Side-chain substitutions in a nanobody modelled against a Microvirga DUF6894 family protein

The target was a DUF6894 family protein from Microvirga, possibly a single domain of it: MPQYNFVICNSRGRAKYPRSFDLPDIEAARHAALKIARVFTEVVPFWRGLPPEQKSDFVVEIVDEAGETTLTVPFRDVDELKP

The starting binder was a 121-residue nanobody: QVQLQESGGGLEQPGGSLRLSCATSGVTGRILEIGWYRQAPGKQRELVATFIGDDLIWYADFVEGRFTISRDNAKNTVYLQMNGLRPEDTAVYYCHAAIYDSRLGGYFDYWGQGTQVTVSS

A model of the two together, with the target as the first chain:
Amino acid sequence: MPQYNFVICNSRGRAKYPRSFDLPDIEAARHAALKIARVFTEVVPFWRGLPPEQKSDFVVEIVDEAGETTLTVPFRDVDELKP
Amino acid sequence: QVQLQESGGGLEQPGGSLRLSCATSGVTGRILEIGWYRQAPGKQRELVATFIGDDLIWYADFVEGRFTISRDNAKNTVYLQMNGLRPEDTAVYYCHAAIYDSRLGGYFDYWGQGTQVTVSS
Repeated sequence: MPQYNFVICNSRGRAKYPRSFDLPDIEAARHAALKIARVFTEVVPFWRGLPPEQKSDFVVEIVDEAGETTLTVPFRDVDELKP
Repeated sequence: QVQLQESGGGLEQPGGSLRLSCATSGVTGRILEIGWYRQAPGKQRELVATFIGDDLIWYADFVEGRFTISRDNAKNTVYLQMNGLRPEDTAVYYCHAAIYDSRLGGYFDYWGQGTQVTVSS
């Protein structure tokens, strides 16, 4: 299975998710990225305390084994996840 | 009572290194975030690097790989290793923690008094 890494970032900073994931394809990686974003927005005090203009540019970058960003998933797409 | 005490600031030349330390005491709640902010004269305080939970680390983009945050839980201390210092890194560096208080159902922010870092131009 392909290995993916995940980076939470915006125009000012970034956090590399500490674990690599073996996932069957990019669609599975996108779903994982959405789950990562949802948890971040729900529990991280630093993010919750930002002014609105600093929240709107958050994304999750999906990075393959070669170090290439294969997909960028905006935090706003979290609404696609079922409750 | 939660206390955060910074040390390790000082004067350096461009390209130099400093290691900042933040000793924590009096923590009875869960630490949700702990890390470093900085404030240069005439500028707003800005996040440099922070732990989020156990193992996620956020770095500001201006760090550009030059700084590394770490911690030693046995010593209740968080560190910022600062390499490749530049004049624009001149600021007061503050330790910050967000700590959960179960009685109030939320987190509270705690700040150290700051340590000055000066990089000559």

Residues are numbered sequentially along each chain, without an antibody numbering scheme. Nothing was assayed; all structures and effects on binding were predicted by a model.

The starting design lay across two neighbouring target surfaces. Along a strand and its adjoining loops, binder Tyr59 and Asp61 made backbone hydrogen bonds with target Arg14 and Arg12, while Asp61 and Asp55 formed salt bridges with target Arg14 and Arg19. At a helical patch, binder Leu32, Glu33, Leu47, Ile52, Ala98 and Tyr107 gathered around target Pro45 and Phe46. Binder Leu56 and Trp58 bridged the two surfaces. Each step was built on, and compared with, the best design so far, termed the incumbent.

1. The E33Q variant was predicted to be about as able to bind as the starting design, which remained the incumbent. In CDR1, Glu33 had touched target Pro45 and Phe46 and hydrogen-bonded to the Phe46 backbone. The similarly sized but neutral glutamine kept only the packing against Phe46, suggesting that the charge and hydrogen bond were dispensable.

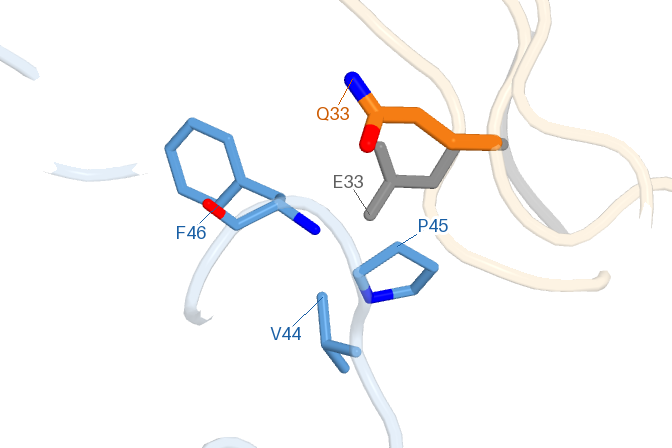
E33Q beside target Val44, Pro45 and Phe46, with the old side chain gray, the new one orange and target residues blue. The close-ups each come from a single predicted structure, whose polar contacts are dashed; the text counts only contacts that most of the models share.

2. In the I57N+Y107R variant, the modelled interaction was greatly weakened. CDR2 position 57 only grazed the target strand with either side chain. In CDR3, arginine traded Tyr107's packing against target Pro45 for a backbone hydrogen bond and a contact with target Arg48, while binder Trp58 and Asp61 lost some packing. Bringing two positive charges together may have been costly, but neither substitution was isolated.

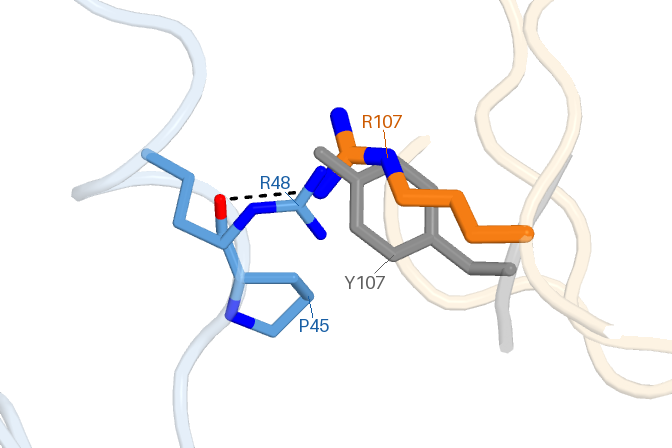
Y107R with target Pro45 and Arg48.

3. Per the model, L32V+W58F probably impaired recognition severely. Binder Leu32 had rested on target Pro45, and Trp58 in CDR2 had spanned target Ile8 to Asn10, Gly13 to Ala15, Phe46 and Phe58. With both side chains smaller, no reliable placement emerged, plausibly because too much nonpolar surface had been removed.

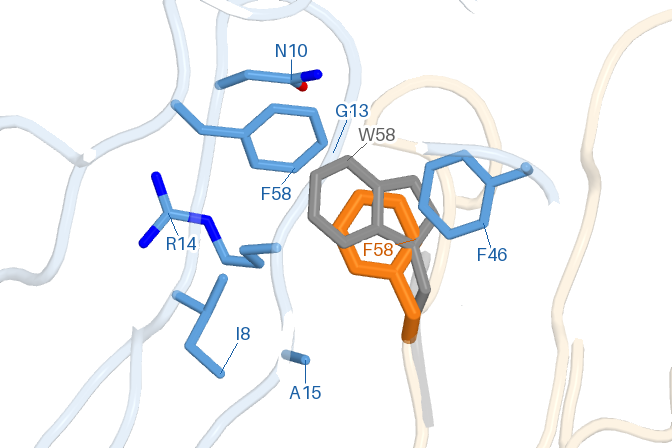
W58F amid target Ile8, Asn10, Gly13, Arg14, Ala15, Phe46 and Phe58.

4. The verdict on L56Q was much poorer predicted binding. Leu56 in CDR2 had nestled against target Ala15, Tyr17 and Phe40. Glutamine met Gly13 instead, as the binder shifted and its Leu32 and Glu33 left target Pro45. A polar amide appeared ill suited to this largely hydrophobic niche.

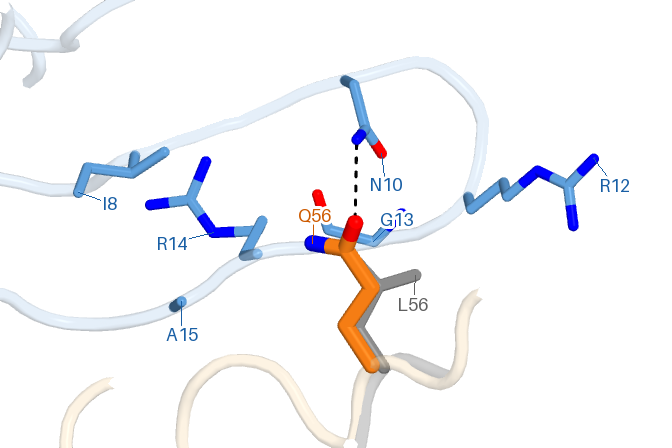
L56Q near target Arg12, Gly13, Arg14 and Ala15, with the old binder laid onto the new pose.

5. The A98K variant was predicted to be better able to bind, and became the incumbent. Ala98 in CDR3 had lain against target Pro45, whereas lysine only brushed it, and binder Glu33 also lost its Pro45 contact. These contacts did not explain the gain.

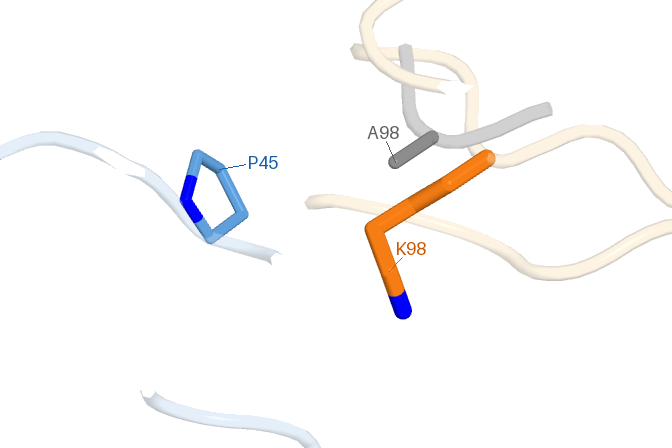
A98K with target Pro45.

6. In the I52P+Y107V variant, the computed interaction was sharply weakened. Ile52 in CDR2 had contacted target Phe46, and binder Tyr107 had contacted Pro45; the variant could not be positioned with confidence. Proline may have distorted CDR2, although the smaller valine could have contributed.

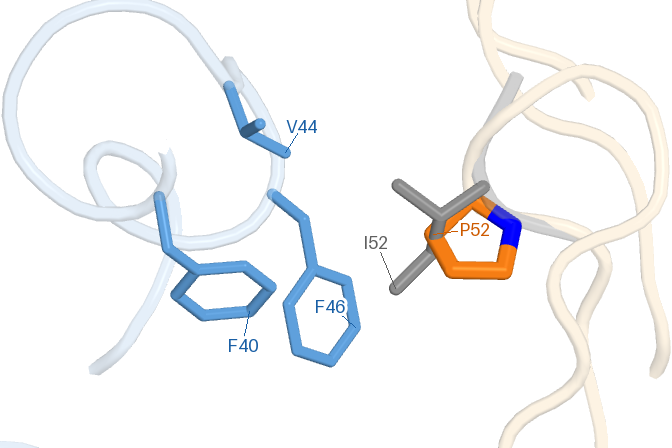
I52P near target Phe40, Val44 and Phe46, with the variant laid onto the earlier pose.

7. Per the model, R30P probably left recognition intact, and the incumbent was retained. Neither side chain at this CDR1 position engaged the target consistently. Binder Tyr107 lost its contact with target Pro45, apparently at little cost.

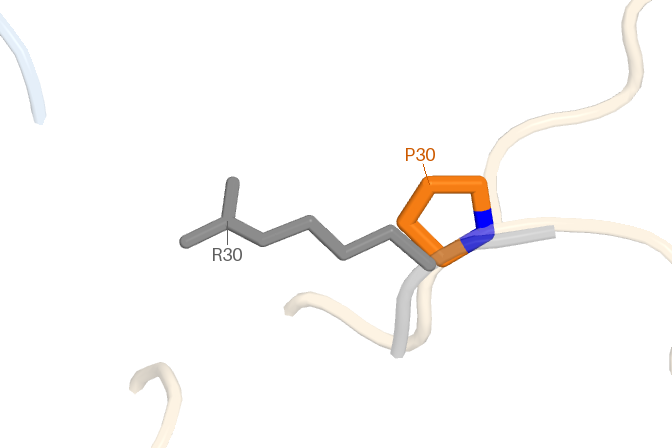
R30P, with no target residue close enough to draw.

8. For E33V, the forecast was far poorer binding. Valine touched target Pro45 in place of Glu33's packing and hydrogen bond at Phe46, and binder Ile52 also lost Phe46. Since glutamine had been tolerated without that bond, the likelier problem was that valine was too short.

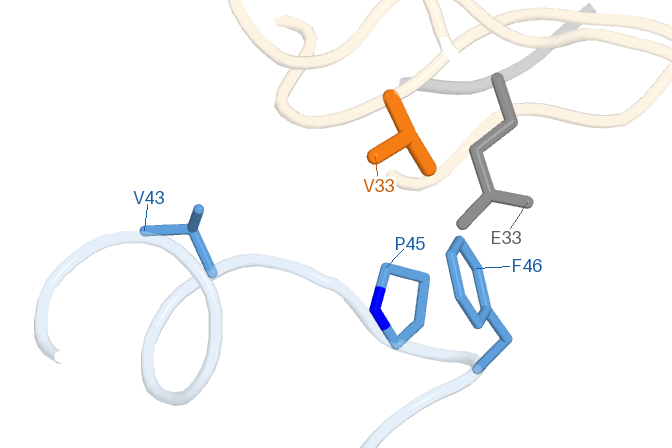
E33V with target Val43, Pro45 and Phe46.

9. The I52L+I57K variant was expected to bind about as well as the incumbent, and was not carried forward. Binder Leu52 reached target Phe40 and Val44 as well as Phe46, consistent with either aliphatic isomer suiting this patch. Lys57, like the isoleucine before it, merely skirted the target strand.

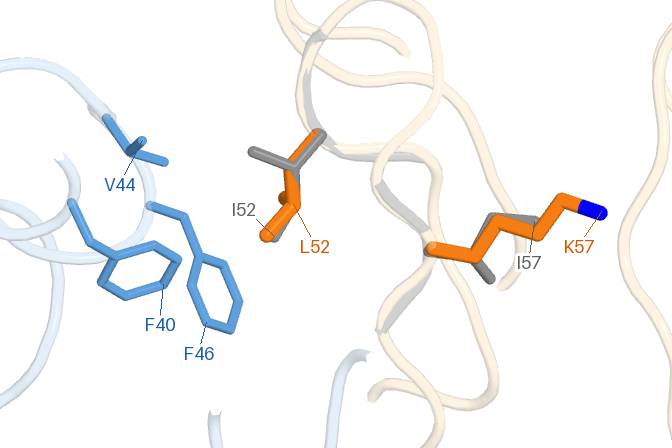
I52L+I57K with target Phe40, Val44 and Phe46.

10. In the T50A+L56I variant, the predicted interaction was much weakened. In CDR2, alanine gave up Thr50's contact with target Phe46, while Ile56 touched target Tyr17 instead of Ala15 and Phe40. Binder Glu33 also disengaged from Phe46. Either the truncation or isoleucine's branching near the backbone could have spoiled the fit.

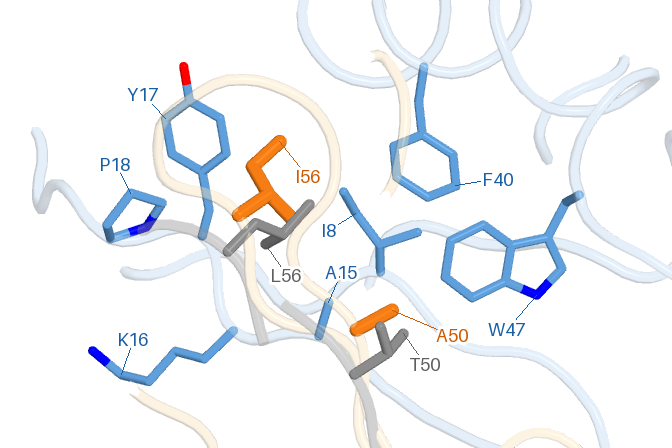
T50A+L56I with target Ala15, Tyr17, Pro18, Phe40 and Trp47.

11. Per the model, E33S probably impaired recognition greatly. Like valine, serine contacted target Pro45 rather than Phe46, and binder Ile52 again lost Phe46. That a polar and a nonpolar short residue behaved alike pointed to length as the requirement.

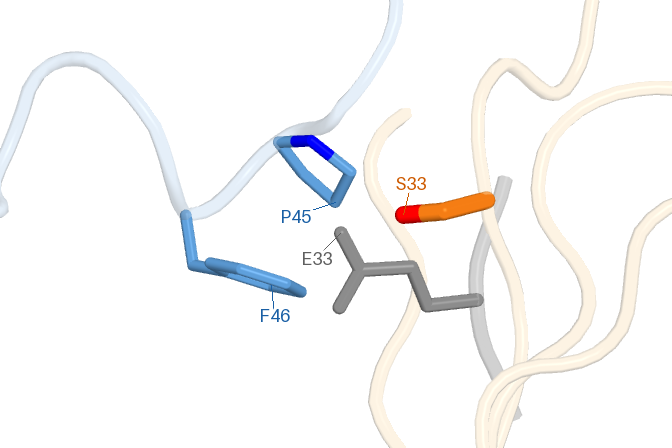
E33S with target Pro45 and Phe46.

12. The outcome for D55M+L56S was far poorer predicted binding. In CDR2, methionine abolished Asp55's salt bridge with target Arg19 and only grazed Pro18, while serine forfeited Leu56's packing against target Ala15 and Phe40. Charge pairing and hydrophobic burial were lost together, so their costs could not be separated.

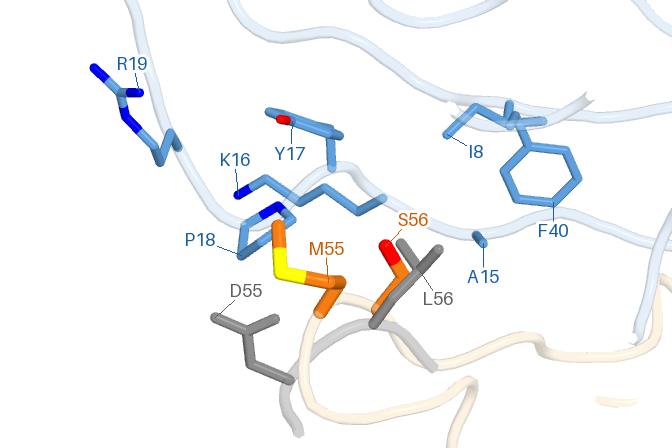
D55M+L56S with target Ala15, Tyr17, Pro18, Arg19 and Phe40.

13. The W58Y variant was predicted to be far less able to bind. The extensive contacts of binder Trp58 gave way to a complex with no dependable arrangement. Aromatic character alone seemed insufficient, probably because a single ring could not fill the space between the target's strands and Phe46.

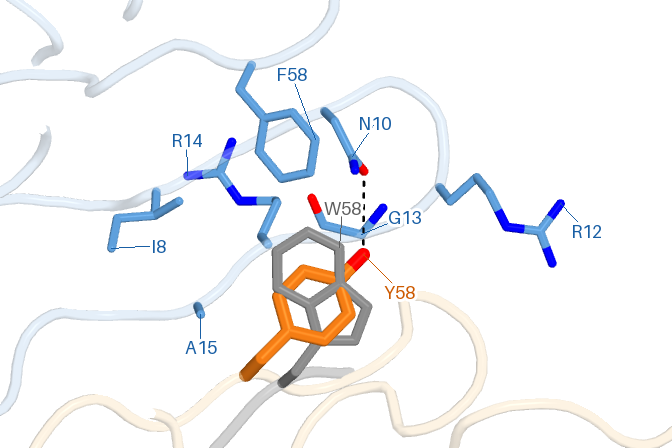
W58Y with target Ile8, Asn10, Gly13, Arg14, Ala15 and Phe58.

14. In the L56E+Y59F variant, the modelled interaction was severely weakened, and the binder's position became uncertain. Binder Tyr59 had bonded to target Arg14 through its backbone, which phenylalanine could equally offer. A carboxylate replacing Leu56 against target Ala15 and Phe40 was therefore the likelier cause, though it was not tested alone.

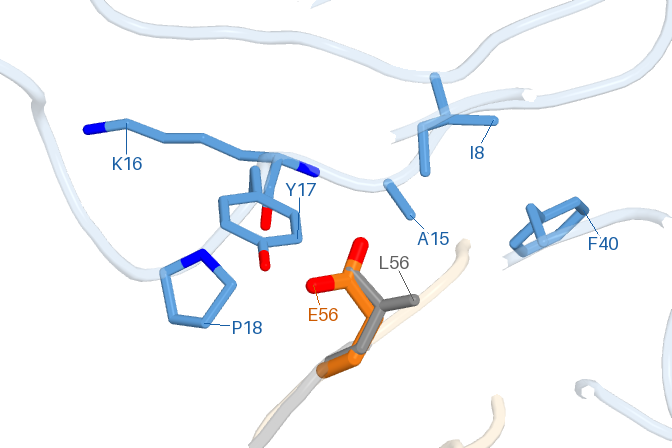
L56E near target Ala15, Tyr17 and Phe40, with the variant laid onto the earlier pose.

15. Per the model, L56P probably impaired recognition drastically. No credible docking replaced Leu56's fit against target Ala15 and Phe40. Proline, although nonpolar, is short and constrains the backbone, so this site appeared to need leucine's shape as well as its hydrophobicity.

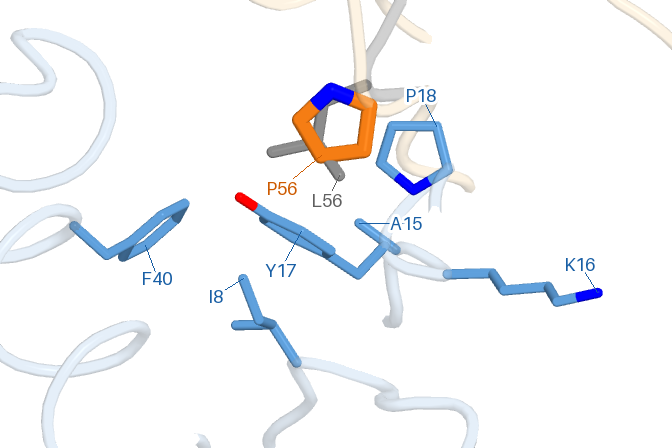
L56P near target Ala15, Tyr17 and Phe40, with the variant laid onto the earlier pose.

16. The result for E33Q+G106R was improved predicted binding, and both substitutions joined A98K in the incumbent. Binder Gln33 lost the hydrogen bond to target Phe46 and touched that residue only lightly, while CDR3 position 106 had no stable contact before or after. The contacts offered no explanation. E33Q had been neutral in step 1, but that design lacked Lys98, so the gain could not be assigned to G106R.

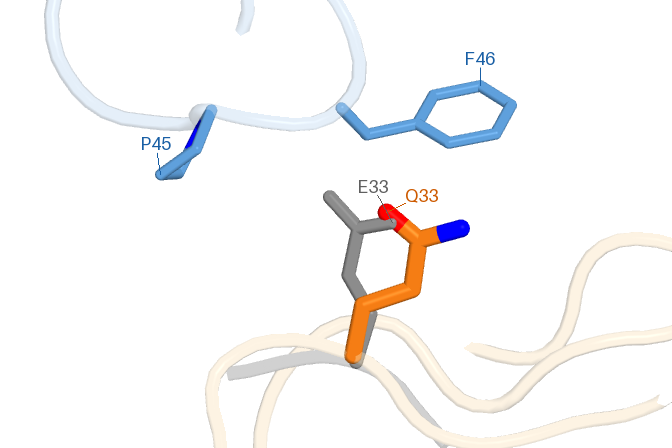
E33Q with target Pro45 and Phe46.

17. The G53S variant was expected to be better able to bind, and became the incumbent. Neither glycine nor serine at this CDR2 position held a target contact, but neighbouring Ile52 gained one with target Phe40, while binder Tyr107 left Pro45. Serine, being less flexible, may have steadied the loop.

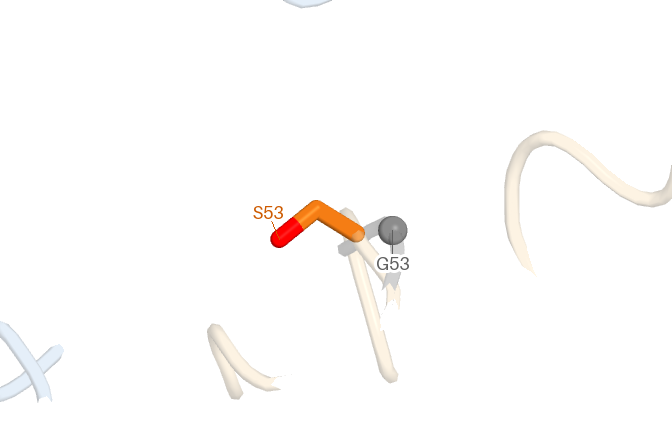
G53S, with no target residue close enough to draw.

18. In the L32R+W58F variant, the predicted interaction was weakened, and the incumbent stood. Binder Arg32 kept the contact with target Pro45. The new phenylalanine retained target Gly13 to Ala15, Phe46 and Phe58 but no longer reached Ile8 to Asn10. This fitted a preference for tryptophan's larger ring system, although L32R may have contributed.

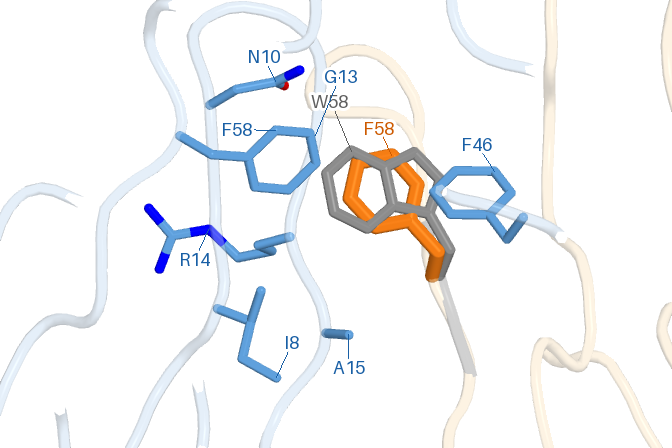
W58F with target Ile8, Asn10, Gly13, Arg14, Ala15, Phe46 and Phe58.

The best design overall was that of step 17, carrying E33Q+G53S+A98K+G106R. It had a confidently modelled interface and was predicted to bind far better than the starting design.

Its sequence was: QVQLQESGGGLEQPGGSLRLSCATSGVTGRILQIGWYRQAPGKQRELVATFISDDLIWYADFVEGRFTISRDNAKNTVYLQMNGLRPEDTAVYYCHAKIYDSRLGRYFDYWGQGTQVTVSS

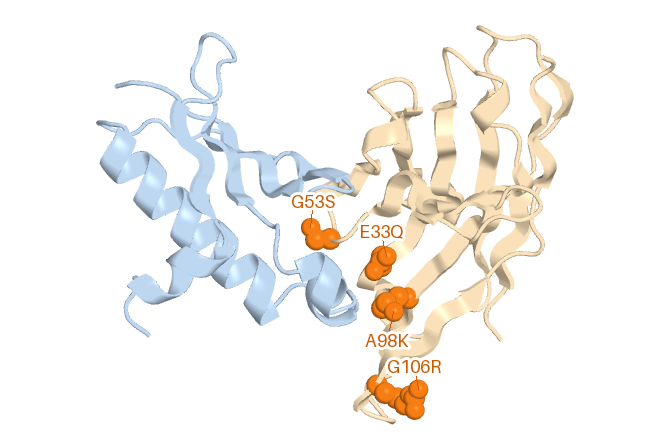
The final complex, with the target pale blue, the binder pale orange and side chains that differ from the start as orange spheres.

Against this target, the predictions favored a conserved hydrophobic core in CDR2: tryptophan at binder position 58 between the target's strands and Phe46, leucine at 56 against Ala15 and Phe40, and isoleucine or leucine at 52 against Phe40, Val44 and Phe46. Binder Leu32 and Leu47 completed the cover of target Pro45 and Phe46. The final design also kept binder Asp55 and Asp61 opposite target Arg19 and Arg14, and the backbone bonds of Tyr59 and Asp61, though none was tested alone. Position 33 favored the length of glutamine or glutamate. The predicted gains came at the margins, with Lys98, Ser53 and the Gln33 and Arg106 pair, none of which added a firm target contact of its own. The changes to avoid were smaller aromatics at 58, polar residues or proline at 56, and short side chains at 33.